Designing a nanobody against a bacterial glyoxalase family protein

The starting design is a nanobody modelled with all three of its binding loops against a bacterial protein of the glyoxalase/bleomycin resistance/extradiol dioxygenase family. Every structure here is a prediction, and every verdict on binding is calculated from those structures, with nothing measured.

Target sequence: MKPQSILETVLYANSIDEAVWFYHEVLGLDMPAGQSNLMTLFRIDANQVLLIFDPKISDQPGRGVPSHGARGPGHIGLGIQLSDYQAWLDRLSEHGIAIEKEIEWERSYLAKSIYFRDPSGNSVELITTDIWK

Starting nanobody: QVQLQESGGGLVQAGGSLRLSCAASGTTSGIDLTGWYRQAPGKERELVAGIYSNGYTAYADSVKGRFTISRDNAKNTVYLQMNSLKPEDTAVYYCAVSRDLLIFVRGYIDYWGQGTQVTVSS

Predicted starting complex, target first:
């Protein structure tokens, strides 16, 4: 037997407010639960969520669940449709987000990535959805 | 451990107002969210209003515009101002605390008060 899927992915942020602006306003992720000083939550699809924690709070003892709090830049890859690639570049530019790198992958079909940073320095990648098939 | 003491309930005429108080004592530094729930006879307990550690507030649709939740950090007290009360607001009102927004969204409340009765006569 083995785990069937990733249900929760975690990134850490210096400011929950800045993460909300970035992931909700810029990237358009749904935010069904609001936010606190500790964390916020974004829905990726029906069964997967992105959790953003302030590690200065999440790593403290006395939480209702075991504590955690990594430091330093993390990474997440978020899937996009190839047909939306240019629209994503335009949207990032409209919000003043600098592109760190674009990569066209060497595959038998066109696959591409856009790399940039969130406000806390995490590496964010928008990658066309076929890359891991 | 957190202990919660509600007060301010009572009997009031429709259209009137009440202010509920929830005083927290004990290890209060870890509170991430405080909420007010209510349970009418024969009905399930429902969330009425919540206030998060960053000051964000949320309300049930049935009370929006009539109820206001607020917090006095110096007194470790959360208030529910209830205006324009209706007979359907009659219920036992409970204060509830969660240490963690994550466990709250998964359906778990760390601490409950004993409740205070609100009765709205027509």
């Amino acid at each position: 037997m083995k785990p069937q899927s990733i249900l929760e992915t975690v990134l850490y942020a210096n400011s929950i407010d800045e993460a909300v602006w970035f992931y909700h306003e810029v990237l358009g992720l749904d935010m069904p639960a609001g936010q606190s000083n500790l964390m916020t939550l974004f829905r990726i699809d029906a069964n997967q969520v992105l959790l953003i924690f302030d590690p200065k709070i999440s790593d403290q003892p006395g939480r209702g669940v075991p504590s955690h709090g990594a430091r330093g830049p993390g990474h997440i890859g978020l899937g996009i449709q190839l047909s939306d690639y240019q629209a994503w570049l335009d949207r990032l530019s409209e919000h003043g987000i600098a592109i760190e790198k674009e990569i066209e992958w060497e595959r038998s079909y066109l696959a591409k990535s856009i790399y940039f940073r969130d406000p806390s320095g995490n590496s964010v990648e928008l990658i066309t959805t076929d890359i891991w098939k | 451990q957190v202990q919660l003491q509600e007060s301010g309930g009572g009997l009031v005429q429709a259209g009137g107002s009440l202010r509920l108080s929830c005083a927290a004592s004990g290890t209060t530094s870890g509170i991430d969210l405080t909420g007010w729930y209510r349970q009418a006879p024969g009905k399930e307990r429902e969330l009425v209003a919540g206030i998060y550690s960053n000051g964000y507030t949320a309300y049930a649709d049935s009370v929006k515009g009539r109820f206001t939740i607020s917090r006095d950090n110096a007194k470790n007290t959360v208030y529910l101002q209830m205006n324009s009360l209706k007979p359907e607001d009659t219920a036992v009102y409970y204060c509830a605390v969660s240490r963690d927004l994550l466990i709250f969204v998964r359906g778990y409340i760390d601490y409950w008060g004993q409740g205070t009765q609100v009765t709205v006569s027509s």

Residues are numbered sequentially along each chain, without an antibody numbering scheme. The binder's CDR1 and CDR2 lie along the target loop from Gly34 to Leu38. CDR3 reaches the target's Met39, Leu51 and the loop around Arg63, and forms salt bridges from Asp100 to Arg63 and from Arg106 to the target's Glu8. Each mutant is made from the best design so far, the incumbent, and compared with it.

Q: The binder's Tyr52 rests on the target's Gln35 and Ser36, and its Arg99 hydrogen-bonds to the backbone of target Gly62. What follows from swapping Tyr52 to Asn and Arg99 to Pro?

A: Predicted binding is greatly reduced, and the mutant has no reliable placement on the target. Proline cannot donate that bond and may distort CDR3, though the swaps are not separated.

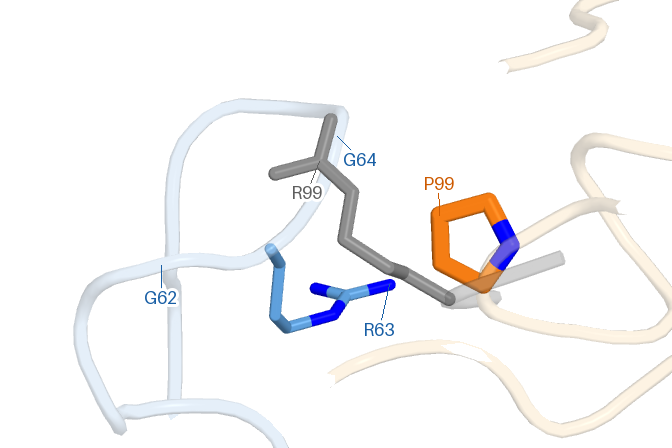
Arg99 to Pro near Gly62, Arg63 and Gly64, with the old side chain gray, the new one orange and target residues blue. The close-ups each come from a single predicted structure, whose polar contacts are dashed; the text goes by what most predictions agree on, which may be fewer bonds.

Q: In CDR3, Leu102 touches the target's Leu51, and Arg106 pairs with its Glu8. How do Leu102 to Trp and Arg106 to Gly fare together?

A: The modelled interaction gets much weaker, with no trustworthy pose. Tryptophan may be too bulky, or losing the charge pair and loosening the loop may be the cost.

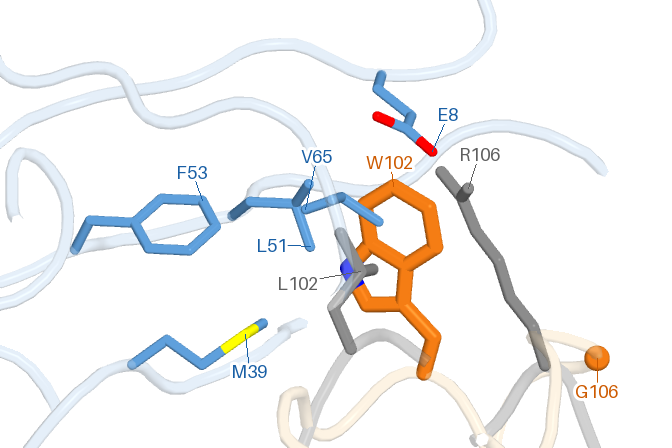
Leu102 to Trp and Arg106 to Gly, with the target's Glu8, Met39 and Leu51.

Q: What if Tyr52 goes to Gly, removing the ring that lies against the target's Gln35 and Ser36?

A: Predicted affinity is higher, and this mutant becomes the incumbent. Gly52 hardly reaches either residue, but the binder's Tyr56 now meets Gln35 and its Leu102 meets Met39. Removing the ring probably lets the neighbours settle closer.

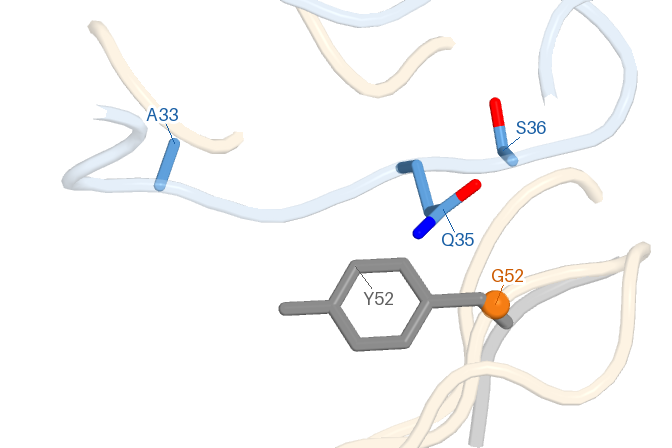
Tyr52 to Gly beside the target's Ala33, Gln35 and Ser36.

Q: The binder's Ser53 hydrogen-bonds to the backbone of target Asn37, while Asn54 bonds to Gln35 and lies along Ser36 and Asn37. What happens with Ser53 to Gly and Asn54 to Gly?

A: The mutant underperforms badly in silico. Both glycines bond to Asn37 through their backbones, but the side-chain contacts vanish and Leu102 leaves Met39. The turn probably loses both grip and stiffness.

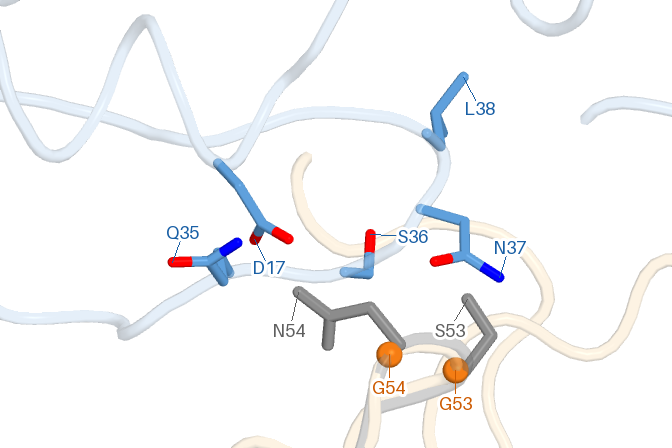
Ser53 to Gly and Asn54 to Gly along the target's Gln35, Ser36 and Asn37.

Q: Ser53 sits against the target's Asn37 and bonds to its backbone. How does Ser53 to Asp compare?

A: The predicted effect is negative. Asp53 keeps that bond and adds another to Asn37, but the binder's Asn54 loses its bond to Gln35 and its contact with Asn37. The larger, charged group seems to displace its neighbour.

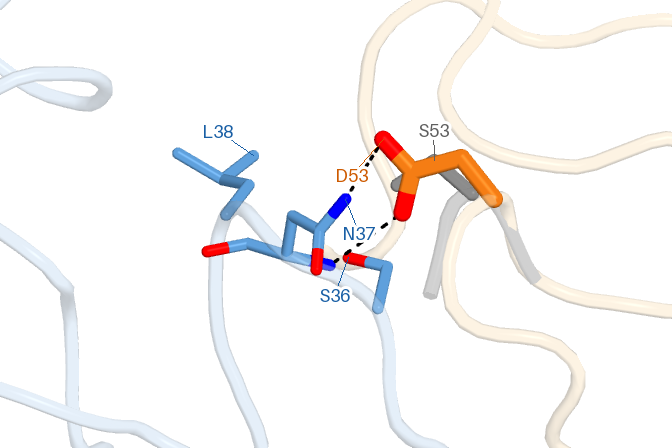
Ser53 to Asp next to the target's Ser36, Asn37 and Leu38.

Q: Asn54 lines the target from Gln35 to Asn37, and Arg99 bonds to the Gly62 backbone. What comes of Asn54 to Ser with Arg99 to Ser?

A: Predicted affinity is far lower. Ser54 bonds to the Gln35 backbone and touches Ser36, and Ser99 bonds to the backbone of target Gly64. Shorter side chains probably cover less of the target, but either swap could be responsible.

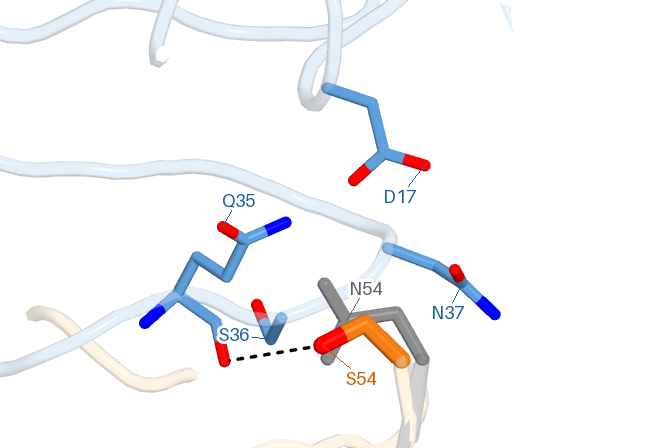
Asn54 to Ser with the target's Gln35, Ser36 and Asn37.

Q: The binder's Ala58 has no consistent contact with the target. What does Ala58 to Ser do?

A: Predicted binding is essentially unchanged. Ser58 finds no lasting partner either, and the incumbent keeps alanine.

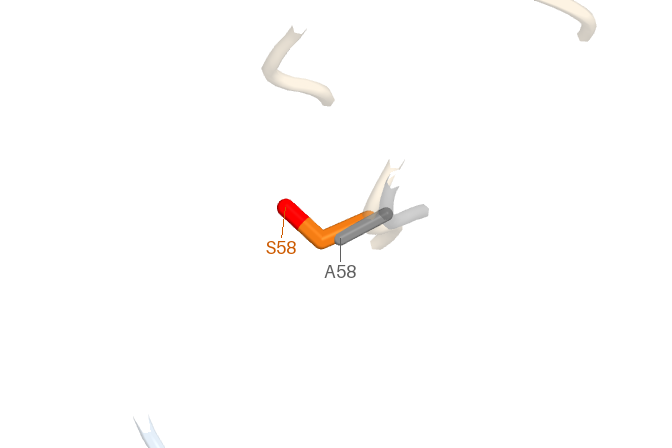
Ala58 to Ser, with no target residue near enough to draw.

Q: In CDR1, Asp32 hydrogen-bonds to the target's Ser36 and leans on Leu38. What is the effect of Asp32 to Thr?

A: The modelled interaction weakens sharply, and no dependable pose emerges. Threonine can form hydrogen bonds, but may lack the reach or charge needed at Ser36.

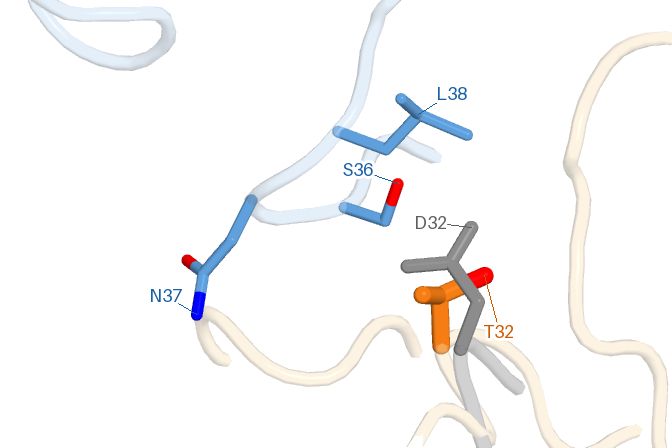
Asp32 to Thr facing the target's Ser36, Asn37 and Leu38.

Q: Leu102 touches the target's Met39 and Leu51, while Val105 makes no regular contact. How do Leu102 to Tyr and Val105 to Phe fare?

A: The pair outperforms the incumbent in silico and is carried forward. Tyr102 spreads over the target's Met39, Leu51, Phe53 and Val65 and hydrogen-bonds to Glu8, while Phe105 covers Gly34, Met39 and Leu41. Nearby, Leu101 gains contact with target Ser36, Ile103 with Val65, and Asn54 bonds to Asp17. The rings likely fill a hydrophobic patch that the smaller residues left partly open.

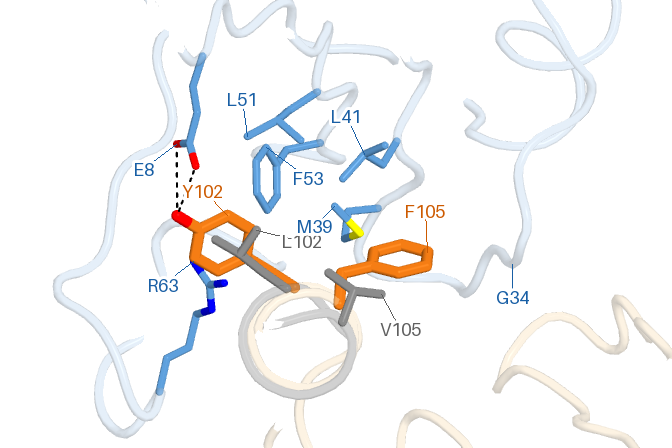
Leu102 to Tyr and Val105 to Phe among the target's Glu8, Met39, Leu41, Leu51 and Phe53.

Q: With Tyr102 spanning that patch and bonding to Glu8, and Phe105 on Gly34, Met39 and Leu41, what do Tyr102 to Leu and Phe105 to Tyr bring?

A: Predicted binding is reduced. Leu102 reaches only Leu51. Tyr105 bonds to the Gly34 backbone and touches Ala33 and Leu41, but leaves Met39. Arg99 regains its Gly62 bond as Leu101 loses Ser36. The added polar contacts apparently cannot repay the lost packing.

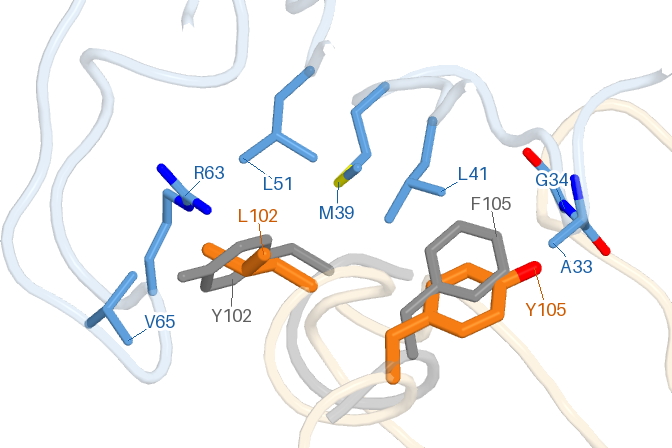
Tyr102 to Leu and Phe105 to Tyr, with the target's Gly34, Met39, Leu41 and Leu51.

Q: Asp32 holds its hydrogen bond to the target's Ser36. What about Asp32 to Ser?

A: The predicted effect is strongly negative. Ser32 only grazes Ser36 and Leu38, and Asn54 slips off Asn37. As with threonine, a short neutral hydroxyl seems a poor substitute for the carboxylate.

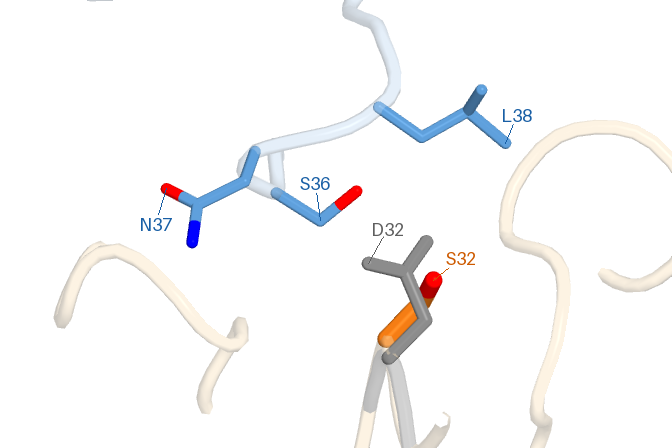
Asp32 to Ser near the target's Ser36, Asn37 and Leu38.

Q: Tyr56 lies on the target's Met31, Gly34 and Gln35 and bonds to the backbone of target Pro32. Leu101 touches Gln35, Ser36 and Met39. How do Tyr56 to Phe and Leu101 to Ala perform?

A: They underperform in silico. Phe56 keeps the packing without the bond, and Ala101 retains only Met39. Ser53 gains a bond to Asn37, but Asn54 loses its bond to Gln35. Either trimmed side chain could account for the decline.

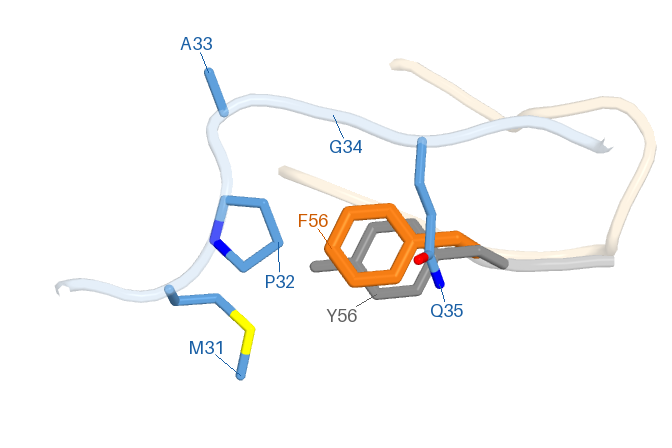
Tyr56 to Phe against the target stretch from Met31 to Gln35.

Q: Asp32 bonds to the target's Ser36, and Tyr56 covers Met31, Gly34 and Gln35. What results from Asp32 to Asn with Tyr56 to Glu?

A: Predicted affinity drops steeply, and the binding position becomes uncertain. Asn32 lacks aspartate's charge, and Glu56 may bring a negative charge close to the target's Asp17. Both are plausible causes.

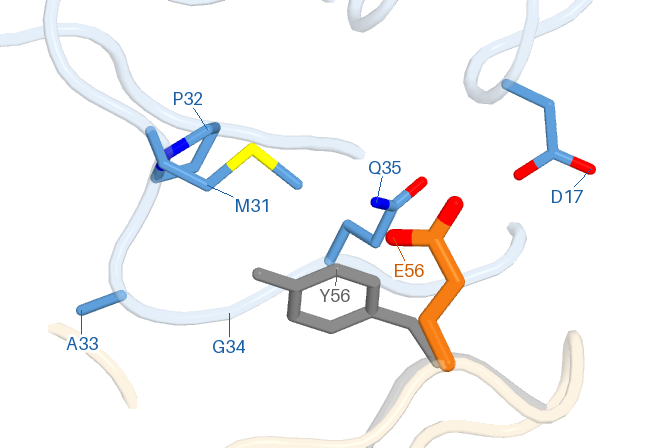
Tyr56 to Glu laid onto the earlier design's pose, with the target's Asp17, Met31 and Gln35.

Q: Ile103 rests on the target's Gly64 and Val65, and Arg106 forms the salt bridge with Glu8. What do Ile103 to Val and Arg106 to Tyr change?

A: Predicted binding stays about level, so the incumbent remains. Val103 only brushes its partners, and Tyr106 hydrogen-bonds to Glu8. A neutral donor may serve here in place of a charge.

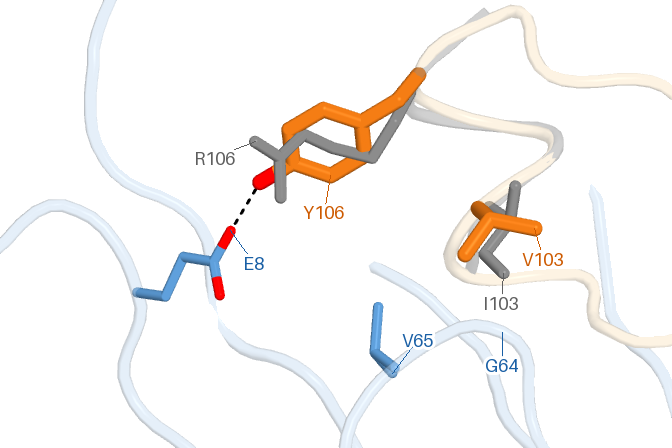
Ile103 to Val and Arg106 to Tyr with the target's Glu8, Gly64 and Val65.

Q: Tyr102 links the target's Glu8 and hydrophobic patch, whereas the binder's Tyr108 has no stable target contact. What happens with Tyr102 to Leu and Tyr108 to Gly?

A: The modelled interaction gets weaker. Leu102 touches only Met39, and Gly108 remains out of contact. The lost ring at 102 is the likelier cause, although glycine could also loosen CDR3.

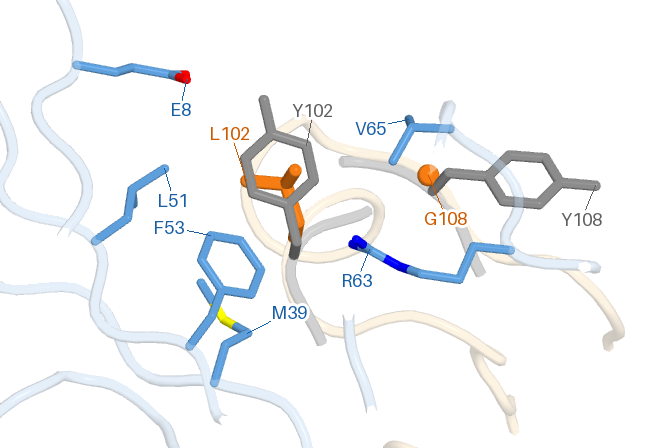
Tyr102 to Leu and Tyr108 to Gly, with the target's Glu8, Met39, Leu51 and Phe53.

Q: Ser53 bonds to the target's Asn37 backbone, and Asn54 to Asp17 and Gln35. How do Ser53 to Ala and Asn54 to Val compare?

A: Predicted binding is much reduced. Ala53 loses steady contact and Val54 scarcely meets Asn37. Neither side chain can form a hydrogen bond, which this polar loop appears to demand.

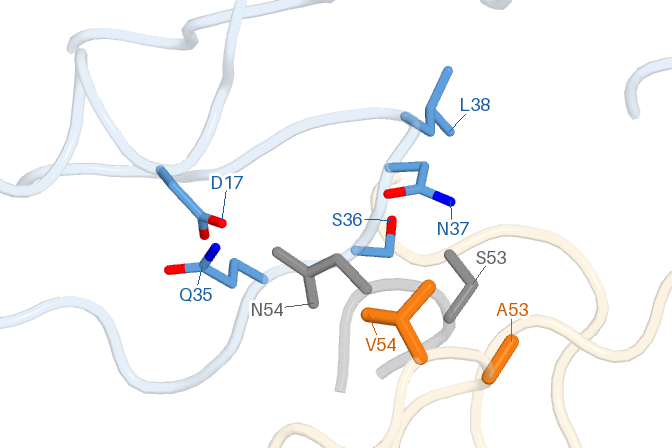
Ser53 to Ala and Asn54 to Val beside the target's Asp17, Gln35 and Asn37.

Q: Tyr102 contacts the target's Glu8, Met39, Leu51, Phe53 and Val65. What does Tyr102 to Ile do by itself?

A: Predicted affinity is lower. Ile102 keeps only Met39 and Leu51, and Asn54 loses its bond to Asp17. This single swap shows that the tyrosine contributes, probably through both its breadth and its hydroxyl.

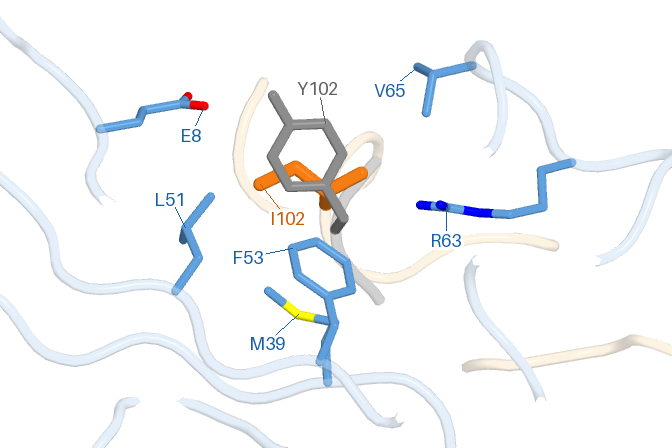
Tyr102 to Ile amid the target's Glu8, Met39, Leu51, Phe53 and Val65.

Q: Tyr56 lies on the target's Met31, Gly34 and Gln35 and bonds to Pro32, while Ala58 just skims Ala33. What follows from Tyr56 to Arg and Ala58 to Ser?

A: Predicted binding is improved, and both swaps are kept. Arg56 lies along Gln35 and forms a salt bridge with Asp17, which no longer bonds to Asn54. Ser58 bonds to the Ala33 backbone. The charge pair is a likely reason, but serine made no contact when tried in an earlier design, so its share here is unknown.

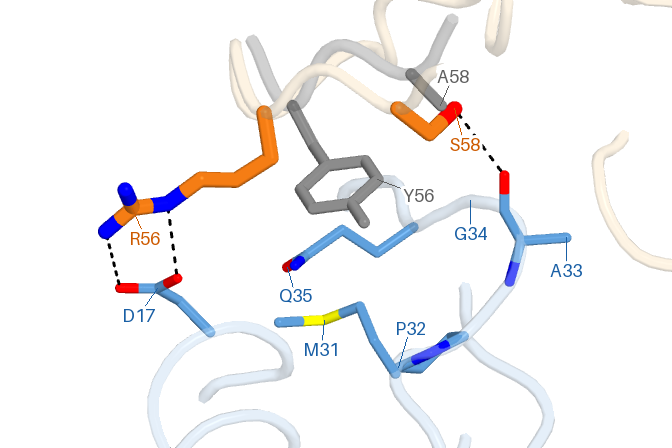
Tyr56 to Arg and Ala58 to Ser with the target's Asp17, Ala33 and Gln35.

The best design overall carries Tyr52 to Gly, Tyr56 to Arg, Ala58 to Ser, Leu102 to Tyr and Val105 to Phe. It far outperforms the start in silico, and its interface is predicted with confidence.

Final nanobody: QVQLQESGGGLVQAGGSLRLSCAASGTTSGIDLTGWYRQAPGKERELVAGIGSNGRTSYADSVKGRFTISRDNAKNTVYLQMNSLKPEDTAVYYCAVSRDLYIFFRGYIDYWGQGTQVTVSS

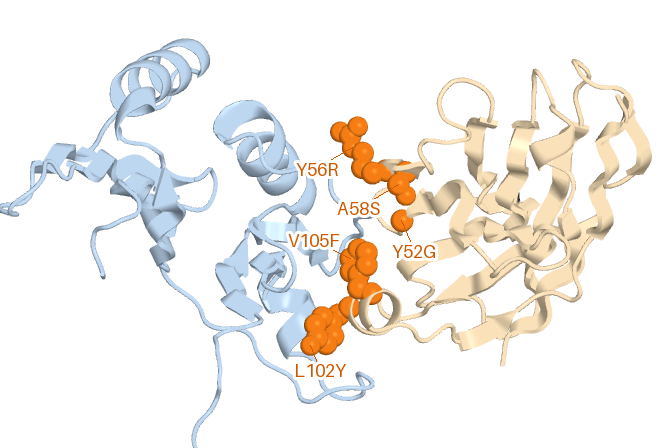
The final complex, with the target pale blue, the binder pale orange and the side chains that differ from the start as orange spheres.

The predictions favor a binder that meets the target's Gln35 to Asn37 loop with compact polar side chains: Asp32 bonded to Ser36, Ser53 to Asn37 and Asn54 to Gln35. Next to them, they favor glycine over tyrosine at 52 and, as a pair, Arg56 facing the target's Asp17 and Ser58 at its Ala33.

On the hydrophobic patch around the target's Met39, Leu41, Leu51 and Phe53, they favor Tyr102, which also reaches Glu8, flanked by Leu101 and Phe105. Asp100 keeps its salt bridge to the target's Arg63 but is never varied, and positions 103 and 106 show some tolerance. The predictions argue against replacing Asp32, stripping the polar groups from 53 and 54, putting aspartate at 53, or shrinking 102 to an aliphatic residue. Tryptophan at 102, glutamate at 56 and replacements of Arg99 also warrant caution, though each appears only alongside another swap.